Mutations in a Designed Binder Against Flavodoxin: Problems and Solutions

The target is flavodoxin from Oceanospirillales; the sequence shown may be one domain of it.

Target sequence: MKTIYIPVGTVTGTAQAVADQVASALTEQGHQVVVDAAPSIAHLNVQAFDAILVVTATTGQGDIPDNLLPFYSELGDVFPLQTGKPFGVIALGDSSYMNFCGAGEKMEERLFELQAVAPVPKVTIDATETVTPDDDALFWLKEWIEVALAS
Starting binder: QEDEDEEDEELEAEAERLLKELQEALQELYALYQELIQLKAEAKKDGDKDAAKEAKKLEDEISKLLKEFKKVYYEYIEIQRALRRARAARRRQ

A model of the two together, with the target as the first chain:
């Protein structure tokens, strides 16, 4: 049993729905999950989470959604080291826009800067290629669970 | 069996070398980021144009190092995937 923190960046609710499906899959495997659409360092520190799994849309020209931006900024200002903590990123985007999945890339880079570990690369889910992003997320999640949450 | 063990050892040695490079890059990134935080604070406090100029140069340096880090990181991940596949195949034998 592992504890996973899932900060969510969402614009239209698609990323939230994906995060909820991912959380359900993790819970079905016996893990404890916190899905957080108003993430903060205070929430991250409520308990010693075993892993961080970011689920985020991208807005504008590769920008972080408004609900996630304070967390991203706070991580850079406070710089709470996450040395050795496994993380994953499920990035939703639209390849017809500049900086495809830029919010996911920014979060990935921030977590690397905090010395966290990404046992599998982030997954990018392109709205121009699928209408069922939760299927892509769940497919990617199989490897992430195996590698990131191995005990 | 002997050839598979030797190939696995070569992949493991390469993974270990890349991991060391990644760890060294992360230590460098951490040091640069700590300097950046300080420079941004100095630039904001006094409108110090020299500190702001140095902060921008450091941001560019951090960005370049991150790109190099991610290149090595993806190579490391591919080797780890190859090792996991090899170990799984051996269990089925």
């Amino acid at each position: 049993m592992k504890t996973i923190y899932i900060p969510v960046g969402t614009v239209t609710g698609t990323a939230q729905a994906v995060a909820d499906q991912v959380a359900s899959a993790l819970t079905e495997q016996g893990h404890q999950v916190v899905v957080d659409a108003a993430p903060s360092i205070a929430h991250l520190n409520v308990q010693a989470f075993d892993a961080i799994l970011v689920v985020t849309a991208t807005t504008g020209q590769g920008d972080i959604p408004d609900n996630l931006l304070p967390f991203y900024s706070e991580l850079g200002d406070v710089f709470p080291l996450q040395t050795g903590k496994p993380f994953g990123v499920i990035a939703l985007g639209d390849s017809s826009y500049m900086n495809f999945c830029g919010a996911g890339e920014k979060m990935e880079e921030r977590l690397f800067e905090l010395q966290a570990v990404a046992p599998v690369p982030k997954v990018t889910i392109d709205a121009t290629e699928t209408v069922t992003p939760d299927d892509d997320a769940l497919f990617w999640l199989k490897e992430w669970i195996e590698v990131a949450l191995a005990s | 069996q002997e050839d598979e063990d030797e190939e696995d050892e070569e992949l493991e040695a390469e993974a270990e070398r890349l991991l060391k490079e990644l760890q060294e890059a992360l230590q460098e990134l951490y040091a640069l980021y700590q300097e950046l935080i300080q420079l941004k604070a100095e630039a904001k406090k006094d409108g110090d144009k020299d500190a702001a100029k140095e902060a921008k140069k450091l941001e560019d340096e951090i960005s370049k190092l991150l790109k190099e880090f991610k290149k090595v990181y993806y190579e490391y991940i591919e080797i780890q995937r190859a090792l996991r596949r090899a170990r799984a195949a051996r269990r089925r034998q």

Both the structures and the effects of the mutations were worked out by computer from modelled interfaces, and nothing here was measured in an experiment.

1. Problem: Residue 77 lies on the binder's second helix. The mutation is isoleucine 77 to glutamine, which trades a greasy side chain for a polar one. Does the starting design gain or lose?

Solution: The mutant is expected to be a weaker binder, so the starting design remains the running best. Binder Ile77 packs against target Pro119 and Pro121, while Gln77 keeps only Pro119. Binder Arg81 also loses its packing on Pro121. A likely reason is that a polar side chain suits this proline surface less well than a greasy one.

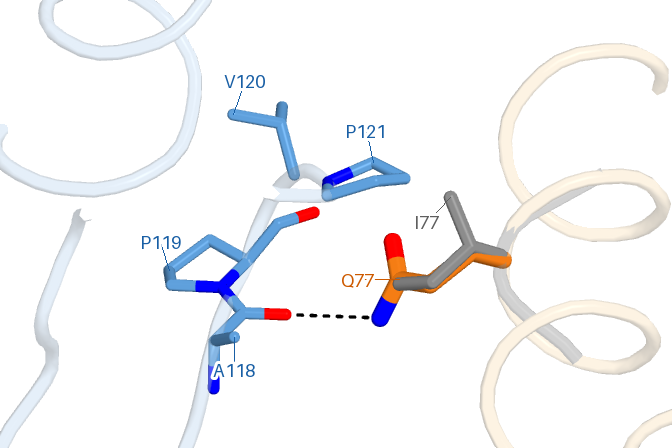
Close-up of isoleucine 77 to glutamine, with the old side chain in gray, the new one in orange and the target's Ala118, Pro119, Val120 and Pro121 in blue. These views use one predicted model apiece and draw its polar contacts as dashes; the description keeps to bonds found in a majority of the models.

2. Problem: Phenylalanine 69 to leucine, also on the second helix, replaces an aromatic ring with a smaller branched chain that is still greasy. Is greasiness enough?

Solution: Predicted binding is reduced, and the starting design stays in place. Both Phe69 and Leu69 pack on target Phe112, and binder Leu26 and Leu66 now reach that residue too. Elsewhere, the hydrogen bond between binder Tyr33 and target Arg110 disappears. Leucine may simply be a poorer partner for an aromatic residue than another ring.

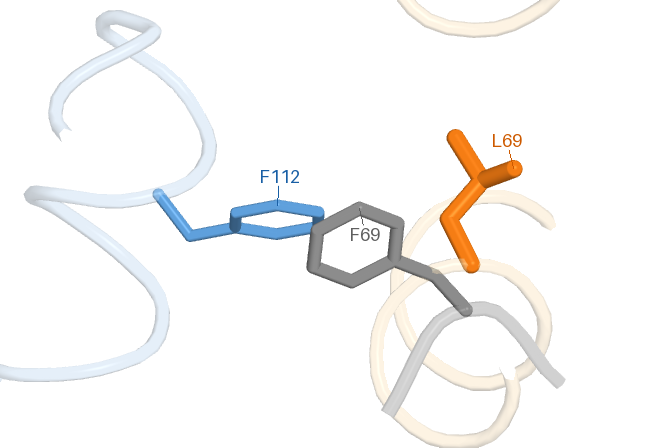
Close-up of phenylalanine 69 to leucine, with the target's Phe112.

3. Problem: Two mutations are made together on the second helix: isoleucine 77 to glutamine and arginine 81 to lysine. The second keeps the positive charge. What does the pair do?

Solution: Together they give a mutant with weaker predicted binding, and the running best is unchanged. Gln77 now hydrogen-bonds to the backbone of target Ala118 and Pro119, in place of Ile77's packing on Pro119 and Pro121. Arg81 packs on target Pro121 and forms a salt bridge with Glu143, but Lys81 holds no lasting contact. The lost salt bridge may contribute, though the pair cannot show how much each mutation matters.

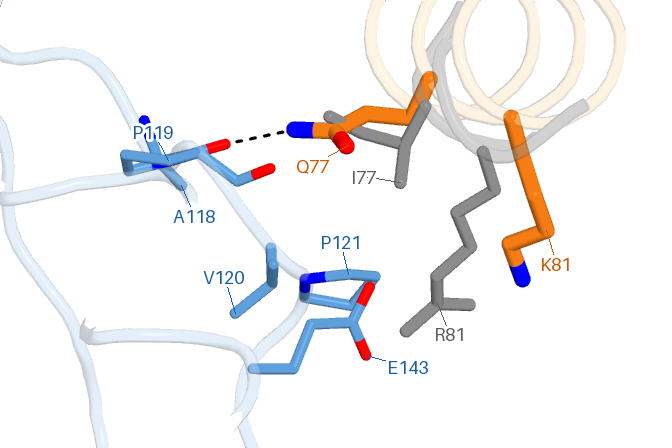
Close-up of isoleucine 77 to glutamine and arginine 81 to lysine, with the target's Ala118, Pro119, Val120, Pro121 and Glu143.

4. Problem: Leucine 66 to valine and lysine 70 to arginine are combined, one helical turn apart on the second helix. One trims a greasy side chain and the other swaps one positive charge for another. Are such conservative changes harmless?

Solution: This mutant is expected to be a much weaker binder, and the starting design is kept. Leu66 packs on target Glu109 and Glu113. Lys70 forms salt bridges with target Glu105, Glu108 and Glu109, although target Lys122 is a like charge nearby. Neither new side chain can be placed reliably in the model, so the contacts do not explain the drop, and the blame cannot be divided between the two.

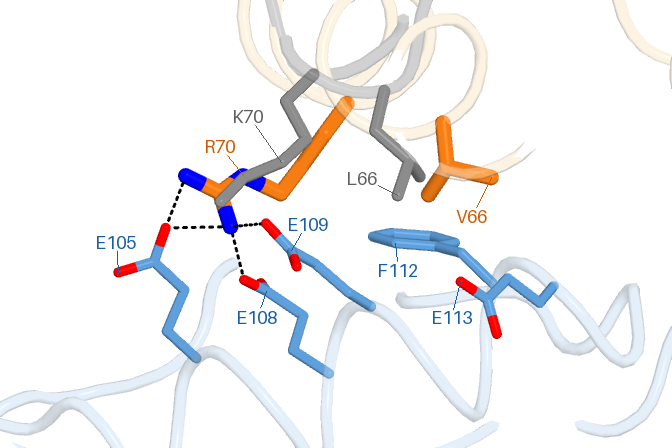
Close-up of leucine 66 to valine and lysine 70 to arginine, with the target's Glu105, Glu108, Glu109, Phe112 and Glu113.

5. Problem: Leucine 66 to asparagine is made alone, putting a shorter, polar side chain at that position. Could polarity help beside a target surface rich in glutamate?

Solution: It does not appear to: predicted binding is greatly reduced, and the running best stands. Leu66 packs on target Glu109 and Glu113, but the model offers no trustworthy position for Asn66. One inference is that this site needs leucine's greasy bulk, which asparagine lacks.

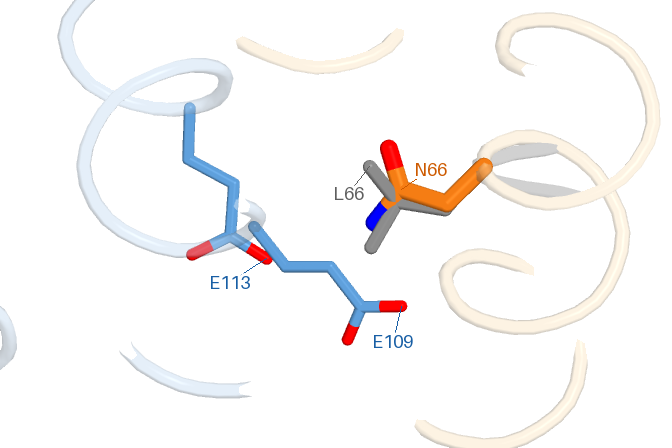
Close-up of leucine 66 to asparagine, with the mutant laid onto the earlier design's pose and the target's Glu109 and Glu113 shown.

6. Problem: Residue 33 sits on the binder's first helix. Tyrosine 33 to histidine replaces one ring with a smaller, more polar one. What follows?

Solution: The mutant is expected to be a much stronger binder, and it becomes the running best. The contacts do not explain why. Tyr33 packs on target Phe79 and Glu113 and hydrogen-bonds to Arg110, whereas His33 keeps only the packing on Phe79. Binder Leu26 gains contact with target Gln115, while binder Ile37 loses its packing on Phe79.

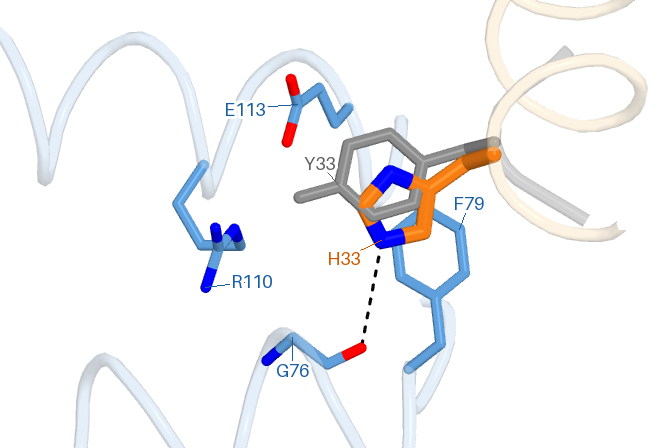
Close-up of tyrosine 33 to histidine, with the target's Gly76, Phe79, Arg110 and Glu113.

7. Problem: Starting now from the design with His33, the next mutant carries isoleucine 37 to glycine on the first helix and phenylalanine 69 to histidine on the second. How much does it matter to remove one side chain and make another more polar?

Solution: A great deal, according to the prediction: binding is much reduced, and the His33 design remains the running best. Ile37 makes only light contact with target Gly76, Asp77 and Phe79, and Gly37 makes none that lasts. Phe69 packs firmly on target Phe112, while His69 just grazes it. Loss of greasy contact is a plausible cause, but the two mutations are not separated.

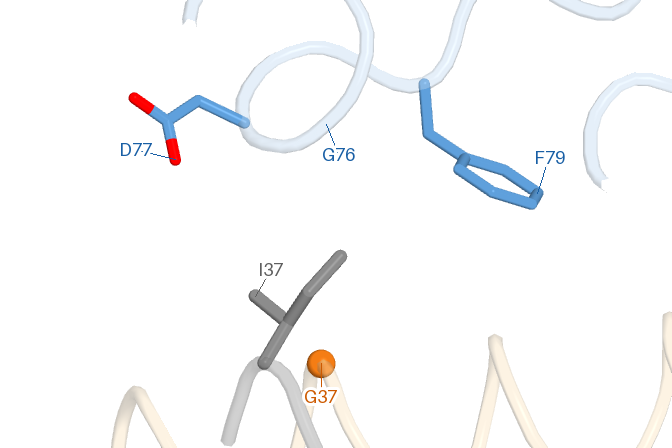
Close-up of isoleucine 37 to glycine, with the target's Gly76, Asp77 and Phe79.

8. Problem: Histidine 33 to arginine is combined with isoleucine 77 to glutamine. The first adds a long, charged side chain to the first helix, and the second makes the second helix more polar. Where does the balance fall?

Solution: The mutant is predicted to bind better, and it takes over as the running best. His33 packs on target Phe79; Arg33 does too, and adds a salt bridge with Glu113 despite the like charge of nearby Arg110. Gln77 hydrogen-bonds to the backbone of target Ala118 and packs on Pro121, where Ile77 packed on Pro119 and Pro121. Binder Tyr74 gains packing on target Glu108, while Leu26 loses Gln115. The new salt bridge may help, but the gain belongs to the pair.

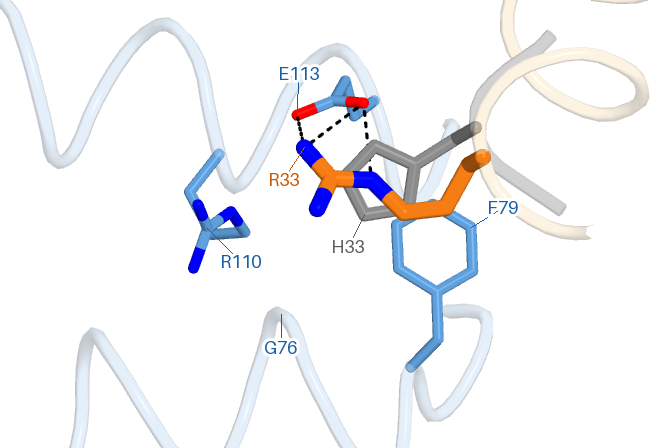
Close-up of histidine 33 to arginine, with the target's Gly76, Phe79, Arg110 and Glu113.

9. Problem: Phenylalanine 69 to leucine is tried again, now in the design with Arg33 and Gln77. Does the new setting make leucine acceptable?

Solution: No; the mutant is expected to be much weaker, and the running best holds. Leu69 still packs on target Phe112, as Phe69 does. Binder Leu26 and Leu66 also reach Phe112, and binder Ile37 packs on target Phe79. These extra contacts evidently do not compensate, perhaps because leucine cannot offer a ring to Phe112.

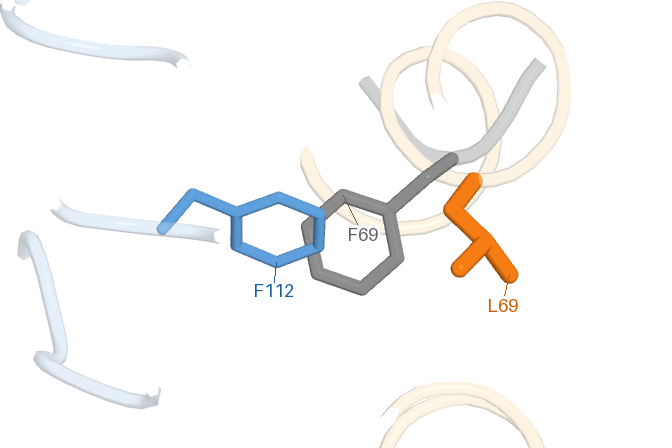
Close-up of phenylalanine 69 to leucine in the later design, with the target's Phe112.

10. Problem: Arginine 33 to alanine removes a long charged side chain, and tyrosine 74 to phenylalanine removes a hydroxyl group. What is the cost of making both changes?

Solution: Predicted binding falls sharply, leaving the running best as it was. Arg33 packs on target Phe79 and pairs with Glu113, though it also lies near Arg110; Ala33 packs only on target Leu81. Tyr74 hydrogen-bonds to target Glu108 and Lys122 and packs on Glu108, while Phe74 packs on Phe112 instead. Lost polar contacts may account for the drop, but neither mutation is tested alone.

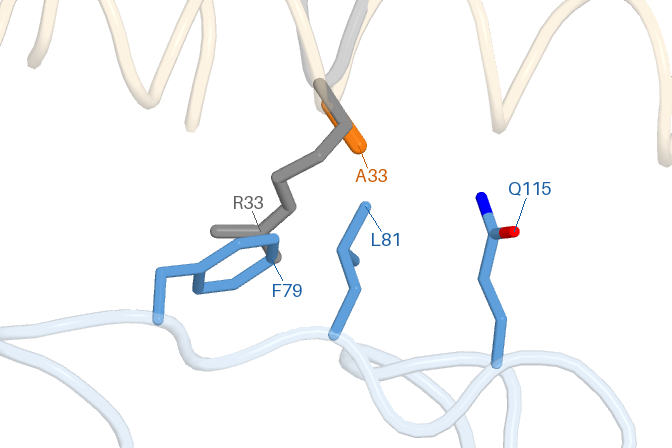
Close-up of arginine 33 to alanine, with the old binder laid onto the new pose and the target's Phe79, Leu81 and Gln115 shown.

11. Problem: Tyrosine 73 to phenylalanine, on the second helix, takes away a hydroxyl group but keeps the ring. Is the hydroxyl needed?

Solution: Apparently not, since predicted binding is essentially unchanged and the running best is retained. Tyr73 packs on target Phe112 and Ala118 and hydrogen-bonds to the backbone of Ala118. Phe73 gives up that bond, keeps both packing contacts and adds Val117. The extra greasy contact may offset the missing hydrogen bond.

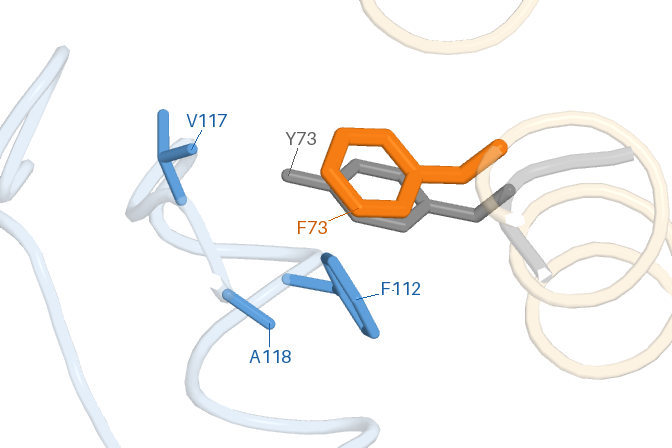
Close-up of tyrosine 73 to phenylalanine, with the target's Phe112, Val117 and Ala118.

12. Problem: Phenylalanine 69 to isoleucine puts another greasy, non-aromatic side chain at position 69. Does a different branched shape serve better?

Solution: The mutant is expected to be a far weaker binder, and the running best survives. Phe69 packs on target Phe112, but the model cannot place Ile69 with any certainty. The result is consistent with a need for an aromatic ring here.

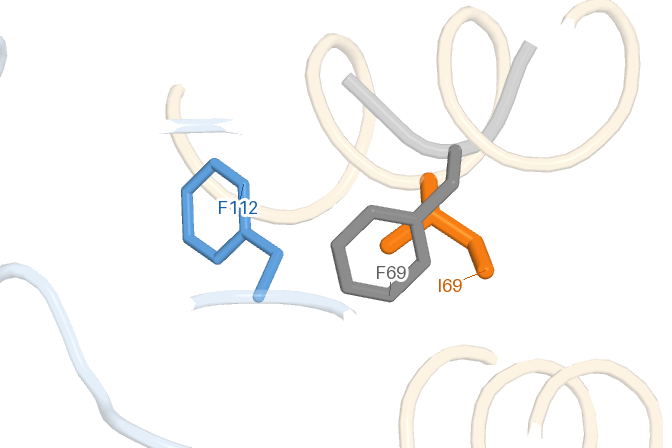
Close-up of phenylalanine 69 to isoleucine, with the target's Phe112.

13. Problem: Arginine 17 to lysine, on the first helix, exchanges one positively charged side chain for another. Does the target notice?

Solution: Predicted binding is unchanged, and the running best stays. Neither Arg17 nor Lys17 holds a lasting contact with the target, which fits the flat result.

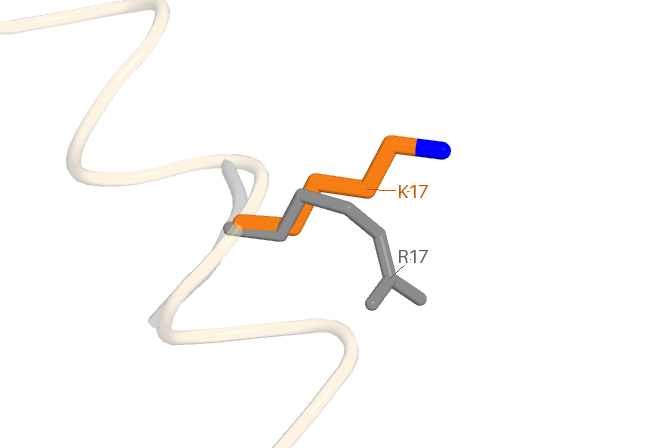
Close-up of arginine 17 to lysine, with no target residue close enough to be drawn.

14. Problem: Phenylalanine 69 to arginine and glutamate 78 to glutamine are made together on the second helix. One places a charge where a ring was, and the other removes a charge. What is the net effect?

Solution: The pair is predicted to weaken binding severely, so the running best is kept. Arg69 loses the packing of Phe69 on target Phe112. Glu78 only brushes target Pro121, and Gln78 makes no lasting contact. The missing ring is the larger visible loss, though the mutations were not tried separately.

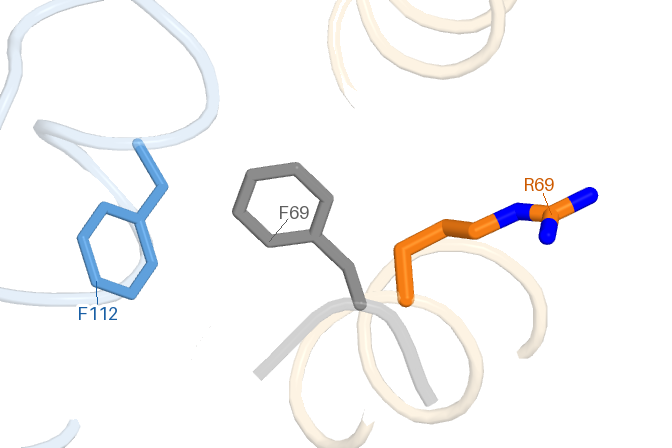
Close-up of phenylalanine 69 to arginine, with the target's Phe112.

15. Problem: Isoleucine 62 to histidine, near the start of the interface on the second helix, brings in a polar ring. Is there anything to gain?

Solution: Predicted binding is about the same, and the running best does not change. Ile62 touches target Glu113 only lightly, while His62 packs on it and hydrogen-bonds to it. Binder Leu66, however, loses its own packing on Glu113, so the gain and the loss may cancel.

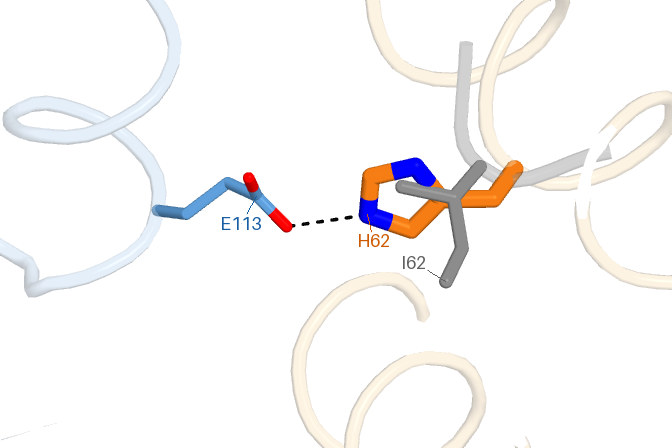
Close-up of isoleucine 62 to histidine, with the target's Glu113.

16. Problem: Isoleucine 62 to proline puts a rigid residue into the same helix. Can position 62 accept this as well?

Solution: The mutant is expected to be a weaker binder, and the running best remains. Pro62 loses Ile62's light touch on target Glu113. Binder Leu29 and Arg33 gain packing on Glu113, and Tyr73 gains Pro121, but Lys70 loses packing on Glu109 and Phe112, and Tyr74 loses its hydrogen bond to Glu108. Proline commonly disturbs helices, which could explain these scattered shifts.

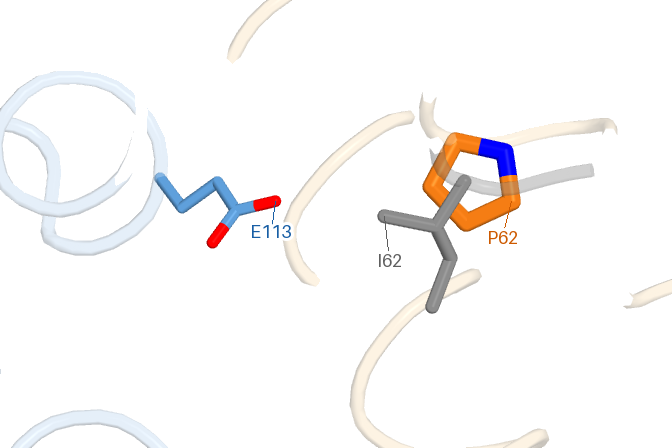
Close-up of isoleucine 62 to proline, with the target's Glu113.

The overall best is the design that differs from the start by tyrosine 33 to arginine and isoleucine 77 to glutamine, and its predicted binding is much stronger than the start's.

Final binder: QEDEDEEDEELEAEAERLLKELQEALQELYALRQELIQLKAEAKKDGDKDAAKEAKKLEDEISKLLKEFKKVYYEYQEIQRALRRARAARRRQ

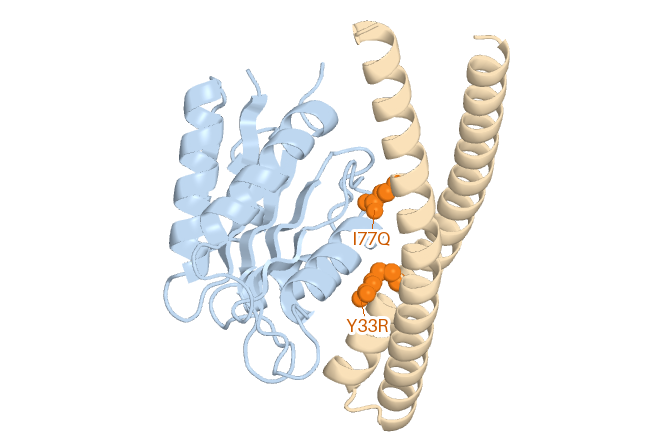
The whole final complex, with the target in pale blue, the binder in pale orange and the side chains that differ from the start as orange spheres.

What this target wants from a binder

The predictions favor an aromatic, greasy anchor at binder position 69, facing target Phe112. Leucine and isoleucine were each weaker there on their own, and histidine and arginine were weaker in company with other mutations. Position 66 favors leucine: asparagine alone was much weaker, and valine was too when paired with Arg70. Position 73 favors a ring, and either tyrosine or phenylalanine serves.

Around these anchors, charge should match the target's glutamates. Lys70 faces Glu105 and Glu109, Arg33 faces Glu113, and Arg81 and Arg84 face Glu143. The support is uneven, since replacements at 70 and 81 came only in pairs and 84 was never varied. At 33, histidine beat tyrosine on its own, but arginine's further gain arrived together with Gln77. Tyr74 offers hydrogen bonds to Glu108 and Lys122, though its hydroxyl was never tested alone.

Position 77 depends on its surroundings: glutamine was weaker beside Tyr33, yet it belongs to the best design beside Arg33. Tyr30, which packs on target Phe79 and Leu81, was never changed.

What to avoid is losing the ring at 69, putting a polar side chain at 66, or placing proline at 62. Position 17, away from the target, tolerates a like-charged swap.